# Designing a minibinder for a nuclear transport factor 2 family protein

The target was a nuclear transport factor 2 family protein from Actinomycetes. Its binding site spanned a helix and neighbouring strands, where hydrophobic side chains lay among positively charged ones.

Target sequence: MADAYDVTHARVNRASVLAVFRAAYEAGDLAGLVRLLHPDAVYVTDGGGKVSAARKLIHGGERIAAVMVRTGRQWHPDRIDFAEVGGELALMFYREGRVYSVDTVQITDGLITAYRRVINPDKLVRV

Starting minibinder, 89 residues: PTEEEARDYIREKTREFSKFDSWPAVSENIAVSFLSDLMDITGNDKLIDQGFYLVVSAMQNEPEVIIDTLKGIDPEIAEEVRKSYEASN

A model of the two together, with the target as the first chain:
């Protein structure tokens, strides 16, 4: 019985984690995002080779979720497709019919432990 | 107290933003970095949202939006930024 109730790992597989993440992200659901992110999760953004990065490492599932709600509201995607890139799970974010970002995700025990977003900088500047 | 620190940080970054000749693809990572740093300073969601709106407006090269947002934060800096945009053009 305890194993049946503690089956988060067995009931939440990688595809389910990504599907729930996408729904929470699209809805701006802060609590939903927090539940999917490991408390010690790490978030990195990368400007597609822009070296001035100061790549920012953001630690903590709550902080990451609070950032994601705001960025997802501002840059709301038209579509999010799932993919694998280099053997890692990836999310392909689209805006105006074009890929806006490619996000790679590491999942352990049903929780996101690392999230990396690579943004196409040319699309942001040309507006 | 933490709100004053947040306003000081926004003022500092606003001066940095006023010096951009162009945003080369102001990547989301600049906005994310700004958000994370501001959240370290304050839990005031309204101020966090105002600061984020400032960064986004700078990425969109919308000086009137930037200046109007700054008036609610620090009118003296808003005027400095207005002059900077006028001198650049």
């Amino acid at each position: 019985m305890a194993d049946a109730y503690d089956v988060t790992h067995a009931r939440v597989n990688r595809a389910s984690v990504l599907a729930v993440f996408r729904a929470a992200y699209e809805a701006g659901d802060l609590a939903g995002l927090v539940r999917l992110l490991h408390p010690d999760a790490v978030y990195v953004t990368d400007g597609g080779g822009k070296v001035s990065a100061a790549r920012k490492l953001i630690h903590g599932g709550e902080r990451i979720a609070a950032v994601m709600v705001r960025t997802g509201r501002q840059w709301h995607p038209d579509r999010i497709d799932f993919a694998e890139v280099g053997g890692e799970l990836a999310l392909m974010f689209y805006r105006e019919g074009r890929v806006y970002s490619v996000d790679t995700v590491q999942i352990t025990d049903g929780l996101i432990t690392a999230y990396r977003r690579v943004i196409n900088p040319d699309k942001l500047v040309r507006v | 107290p933490t709100e004053e620190e947040a306003r000081d940080y926004i003022r500092e970054k606003t001066r940095e933003f006023s010096k951009f000749d162009s945003w080369p693809a102001v990547s989301e990572n600049i906005a994310v970095s700004f958000l994370s740093d501001l959240m370290d300073i304050t839990g005031n969601d309204k101020l966090i949202d105002q600061g984020f709106y400032l960064v986004v407006s700078a990425m969109q090269n919308e000086p009137e939006v930037i200046i109007d947002t700054l008036k609610g934060i620090d009118p003296e800096i808003a005027e400095e930024v207005r002059k900077s945009y006028e001198a650049s053009n």

The binder rested its second and third helices against target I58, V67 and W75, while its acidic residues paired with target K56, R63, R70, R73 and R117. Every structure and outcome here was computed, and none was measured.

Each candidate was built from, and compared with, the best design so far, called the baseline. Replacements were carried forward only where stated. Residues belong to the binder unless labelled as the target's.

## 1. S33N, D40W and V56Y

In the starting design, S33 touched target K56, D40 formed a salt bridge with target R63, and V56 lay against target Q74 and W75. The candidate was predicted to bind far more weakly. No reliable bound arrangement emerged, perhaps because a charge pair was lost as bulky rings were added.

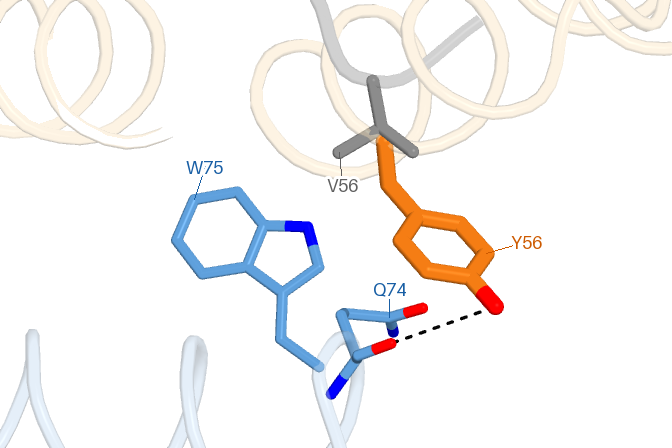
V56Y beside target Q74 and W75, with the old side chain gray, the new one orange and target residues blue. Here and below, any dashes link polar atoms that lie close in one sampled model; only those that persist from model to model count as bonds in the text.

## 2. S27T, D49E and F52K

S27 had no steady partner. In helix 3, D49 paired with target R70 and R73, and F52 nestled against target R70, T71, Q74 and W75. Predicted affinity decreased sharply, and the binder's placement became uncertain. Trading an aromatic ring for a positive charge near arginines was a plausible cause.

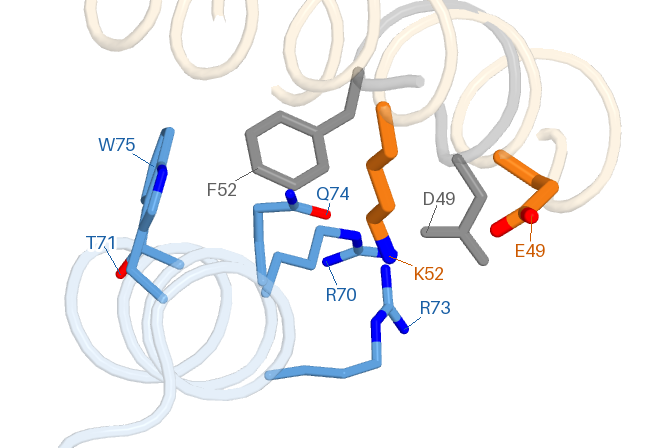
F52K and D49E on the baseline pose, with target R70, T71, R73, Q74 and W75.

## 3. S27D, I48T and V56L

I48 rested on target R70 and V56 on target Q74 and W75, while S27 made no lasting contact. This candidate was expected to be a weaker binder. L56 kept the same partners and D27 found none, but T48 only grazed target R70, and V32 and M39 lost some packing. The smaller, polar threonine may have covered the arginine's hydrocarbon stem less well.

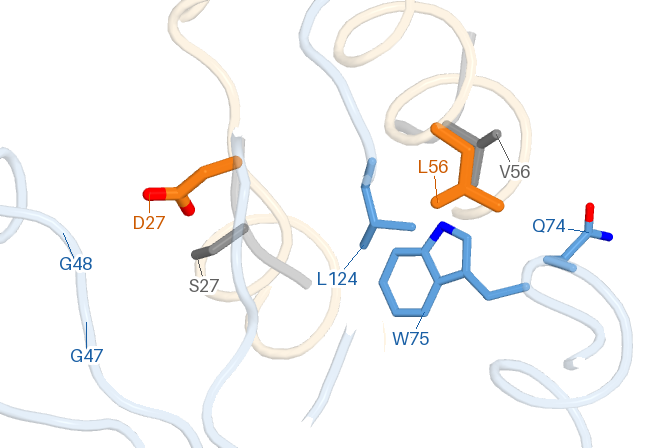
V56L and S27D with target G47, G48, Q74, W75 and L124.

## 4. E28S, A31F and D49Y

E28 paired with target R117 and touched target W75 and I119. A31 brushed target W75, and D49 bridged to target R70 and R73. The replacements were predicted to impair binding severely. Contacts could not be assigned, but removing acids from both helices probably suited this basic site poorly.

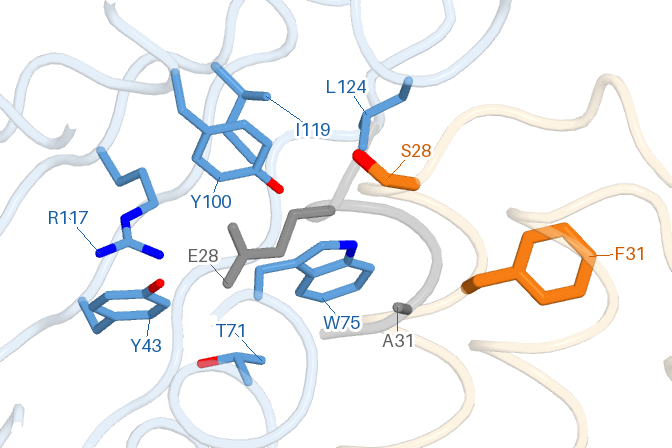
E28S and A31F on the baseline pose, with target W75, R117 and I119.

## 5. E28V, D40F and Q60Y

E28 and D40 formed salt bridges with target R117 and R63, respectively, while Q60 scarcely reached target Q74. Predicted affinity decreased greatly, leaving no trustworthy complex. Hydrophobic side chains presumably could not make up for the lost charge pairing.

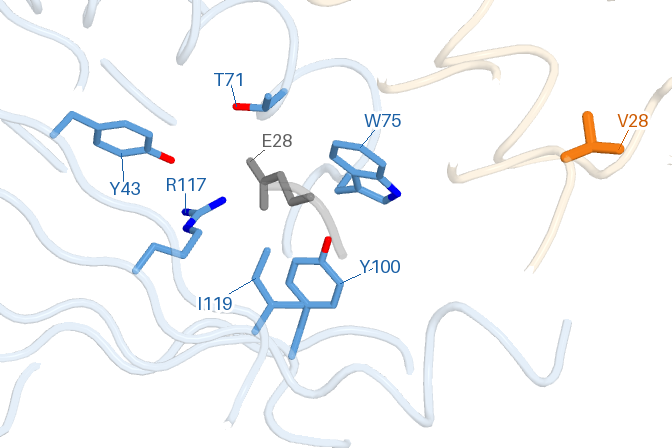
E28V on the baseline pose, with target W75, Y100, R117 and I119.

## 6. A25L, E28H and M59L

A25 grazed target L124, E28 paired with target R117, and M59 leaned on target W75. Predicted affinity was essentially unchanged, and the baseline stayed. L25 reached target V51 and P121, and H28 lay against target T45, W75 and I119 without a salt bridge. L59 lost contact, and V32 and F52 shed some packing, so gains and losses may have cancelled.

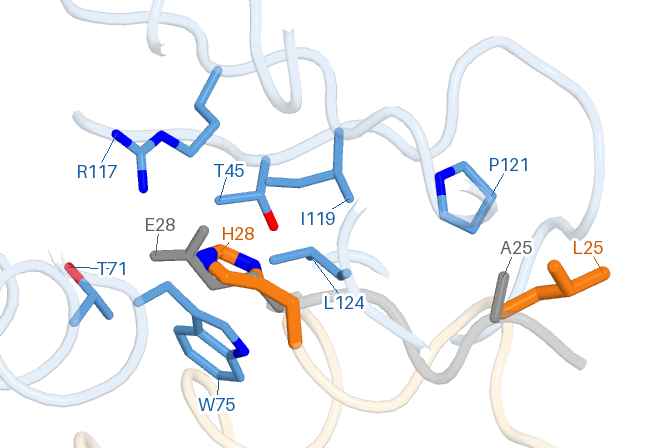
E28H and A25L with target T45, W75, R117, I119 and P121.

## 7. L35Y, D45G and F52E

All these positions met target R70, D45 through a salt bridge and L35 and F52 through packing. The candidate was expected to be a much weaker binder. Its position was unresolved, plausibly because the aromatic cover at 52 was gone and glycine loosened helix 3.

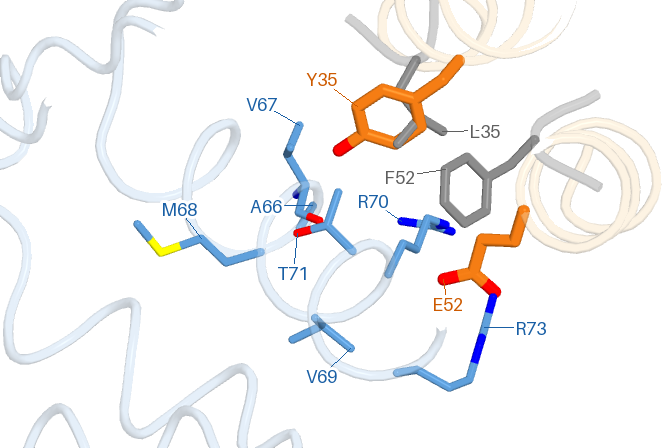
F52E and L35Y on the baseline pose, with target V67, R70, T71 and R73.

## 8. E28D, L35F and M39R

E28 reached target R117, L35 covered target V67 and R70, and M39 lay across target R63, A66, V67 and R70. The combination was predicted to weaken binding greatly, with no dependable fit. R39 may have been repelled by the target's arginines, while the shorter D28 may have lacked reach.

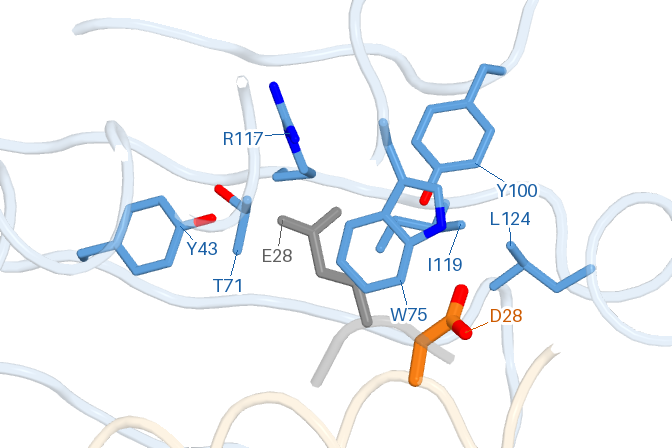
E28D on the baseline pose, with target W75, Y100, R117 and I119.

## 9. W23M, V32E and L35D

W23 skimmed target V125, V32 sat among target Y43, I58 and V67, and L35 touched target V67 and R70. This design was predicted to bind far more weakly and could not be placed reliably. Burying carboxylates against a hydrophobic patch costs hydration energy, a likely explanation.

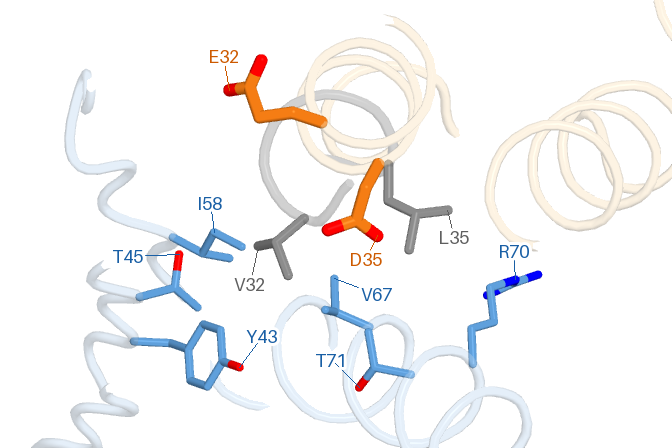
V32E and L35D on the baseline pose, with target Y43, I58, V67 and R70.

## 10. P24D, S36D and S88N

S36, in helix 2, touched target I58 and hydrogen-bonded to target R63, whereas P24 and S88 had no stable partners. The replacements were predicted to improve binding, and all were carried into a new baseline.

D36 kept the packing and backbone hydrogen bond and formed a salt bridge with target R63. D24 and N88 remained unengaged, and V32 and M39 lost some packing. The new charge pair was the likeliest benefit, although S36D was never tested alone.

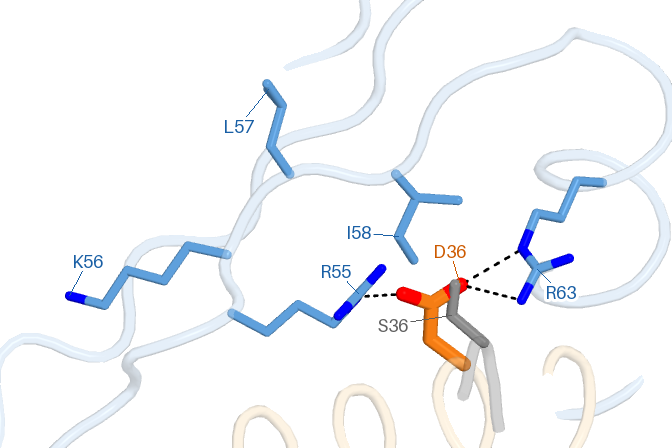
S36D with target K56, I58 and R63.

## 11. E28D, D37Q and I48R

In the new baseline, E28 paired with target R95 and R117 and hydrogen-bonded to target Y100. D37 had no steady contact, and I48 rested on target R70. Predicted affinity decreased steeply, and the interface was undefined. A shortened acid at 28, or a positive charge facing target R70, could have been responsible.

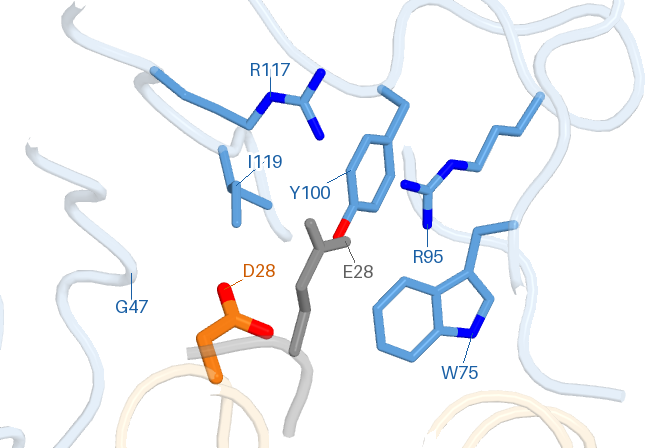
E28D on the baseline pose, with target R95, Y100 and R117.

## 12. A25D, I48V and E80L

A25 touched target I119 and I48 touched target R70, while E80, in helix 5, had no partner. The candidate was predicted to bind more weakly. D25 gained a salt bridge to target K123, V48 kept its contact and L80 made none, but E28 lost its hydrogen bond to target Y100. The new pairing may have come at the expense of the neighbouring fit.

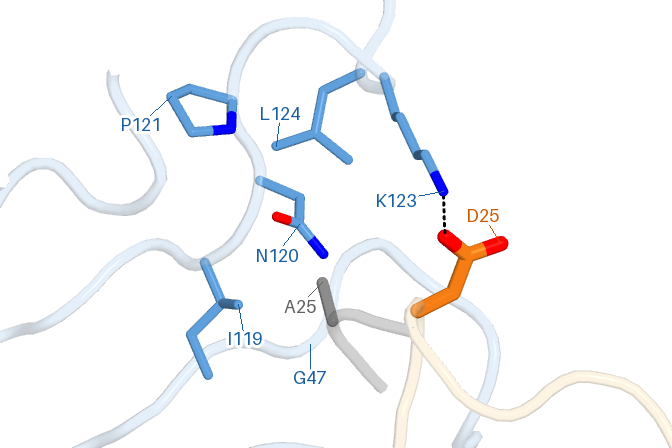
A25D with target I119, P121 and K123.

## 13. D37Y, D49E and Y53L

D49 paired with target R70 and R73, Y53 brushed target Q74, and D37 was unengaged. These replacements were predicted to impair binding heavily, and no convincing complex resulted. As in candidate 2, D49E kept its charge, so length might have mattered, but neither candidate isolated it.

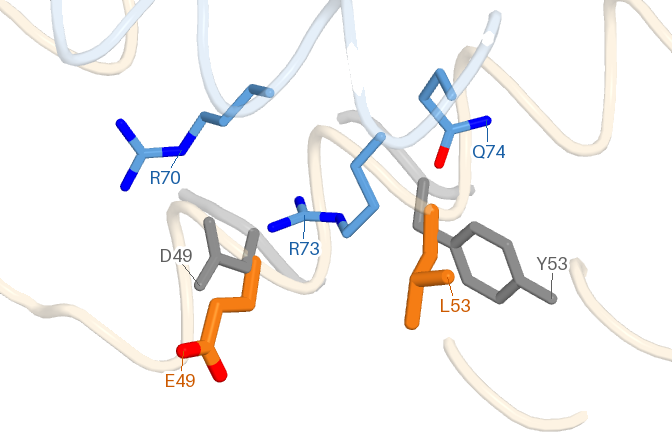
D49E and Y53L on the baseline pose, with target R70, R73 and Q74.

## 14. E28D, I48L and Y53W

E28 engaged target R95, Y100 and R117, I48 met target R70, and Y53 just reached target Q74. The result was expected to be a far weaker binder, with no settled placement. Each replacement preserved chemical class, suggesting that reach and shape also mattered.

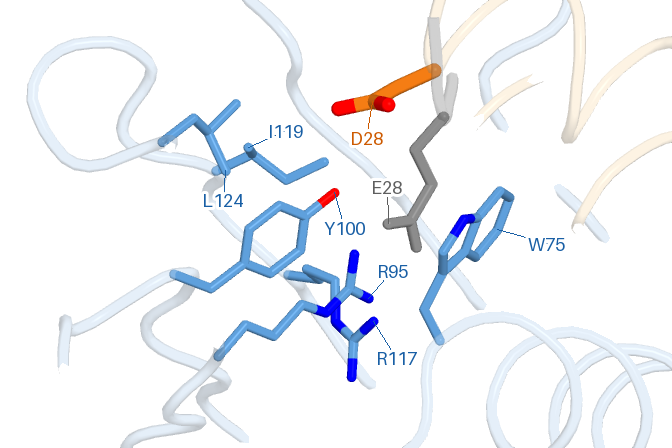
E28D on the baseline pose, with target W75, R95, Y100 and R117.

## 15. W23Y, I30V and D36Y

W23 lay against target W75, I30 had no lasting contact, and D36 paired with target R63. Predicted affinity decreased drastically. The new contacts were uncertain, but tyrosine removed the charge at 36 and may have crowded a spot that had accommodated serine and aspartate.

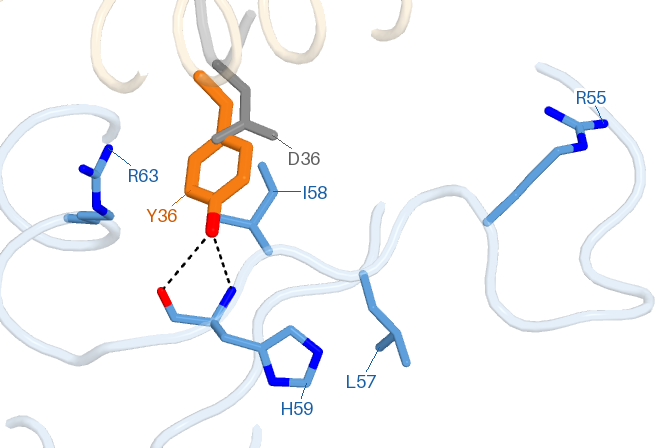
D36Y with target I58, H59 and R63.

## 16. D24E, E28L and N29F

D24 had no steady partner, E28 made polar contacts with target R95, Y100 and R117, and N29 hydrogen-bonded to target T45. The set was predicted to weaken binding severely. No clear fit emerged, possibly because leucine and phenylalanine side chains could not supply those polar interactions.

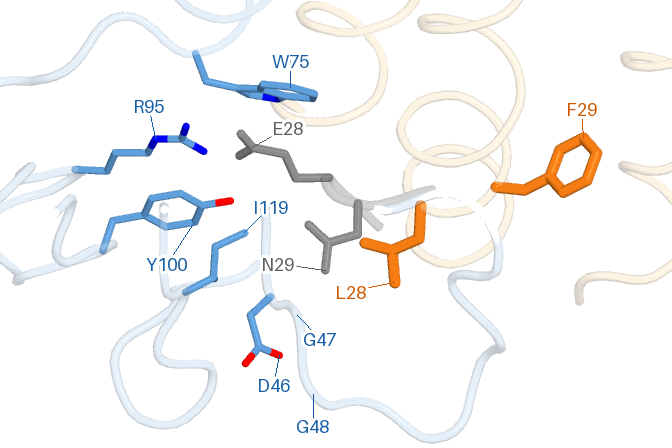
E28L and N29F on the baseline pose, with target D46, W75, R95 and Y100.

## 17. D24H, A25S and A31F

A25 rested on target I119, A31 lightly touched target W75, and D24 was unpaired. The candidate was predicted to bind much more weakly. There were no reliable contacts to explain this, though A31F also appeared in candidate 4 and its ring may have been too large.

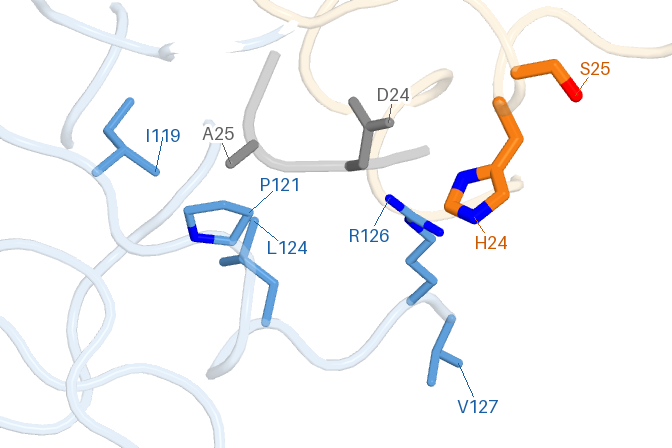
A25S and D24H on the baseline pose, with target I119, P121, L124 and R126.

## 18. E28D, D36W and I48V

E28 paired with target R95 and R117, D36 paired with target R63, and I48 leaned on target R70. Predicted affinity decreased greatly, and the bound geometry was unclear. Shortening one acid and exchanging another for a bulky ring probably disrupted charge pairing along helix 2.

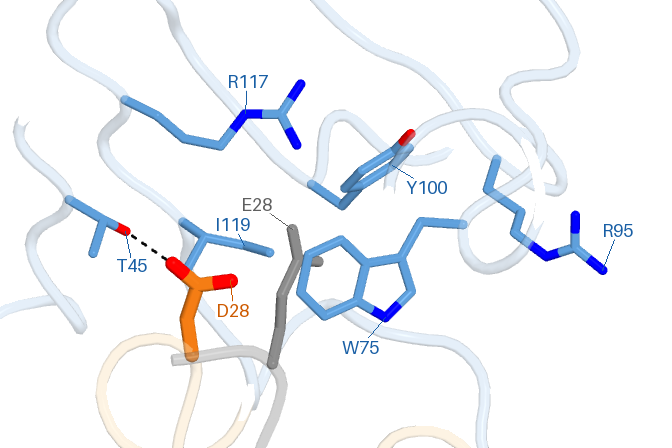
E28D with target T45, R95, Y100 and R117.

## 19. S18H, S27V and E28H

Neither S18, in a loop, nor S27, in helix 2, had a stable partner. E28 touched target W75 and I119 alongside its polar contacts with target R95, Y100 and R117. The replacements were predicted to strengthen binding greatly, and all were kept.

The binder shifted on the target. H28 gave up the salt bridges, hydrogen-bonded to target Y43 and Y100, and fitted against target T45, T71, R117 and I119. V27 met target W75, which F52 released. H18 made no steady contact, but nearby F20 reached target D46 and G47, and S22 reached target N120.

Histidine's flat, polar ring plausibly suited this tyrosine-lined pocket. Yet candidate 6 also carried E28H without a net gain, so any benefit probably depended on the surrounding residues.

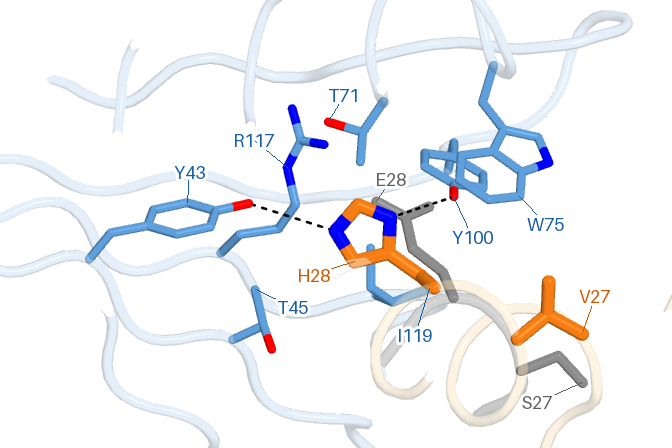
E28H and S27V with target Y43, T45, T71, W75, Y100, R117 and I119.

## The final design and what the target wants

Candidate 19 was the best overall, carrying S18H, P24D, S27V, E28H, S36D and S88N. It was predicted to bind far more tightly than the starting design, through a confidently modelled interface.

Final sequence: PTEEEARDYIREKTREFHKFDSWDAVVHNIAVSFLDDLMDITGNDKLIDQGFYLVVSAMQNEPEVIIDTLKGIDPEIAEEVRKSYEANN

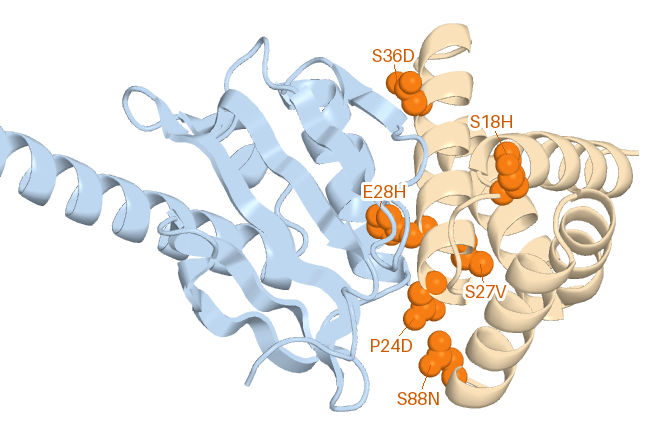
The final complex, with the target pale blue, the binder pale orange and side chains that differ from the start as orange spheres.

The predictions favored a hydrophobic face edged with acids. V32, L35 and M39 covered the patch around target V67, while V27, A31 and V56 surrounded target W75, and I48 and F52 lay along target R70. D36 paired with target K56 and R63, D40 with target R63, and D45 and D49 with target R70. At position 28, the favored side chains could both pack and hydrogen-bond: glutamate or, in the best design, histidine accompanied by V27. Packing by F20 and hydrogen bonds from S22, N29 and N88 extended the interface.

Because replacements always came in groups, the cautions remain inferences. The predictions disfavored charges at 32, 35 and 52, arginine at 39 or 48, large rings at 31, 36 and 40, and aspartate, serine, valine or leucine at 28. They favored keeping the hydrophobic face intact, with short acids placed where they could reach the target's basic side chains.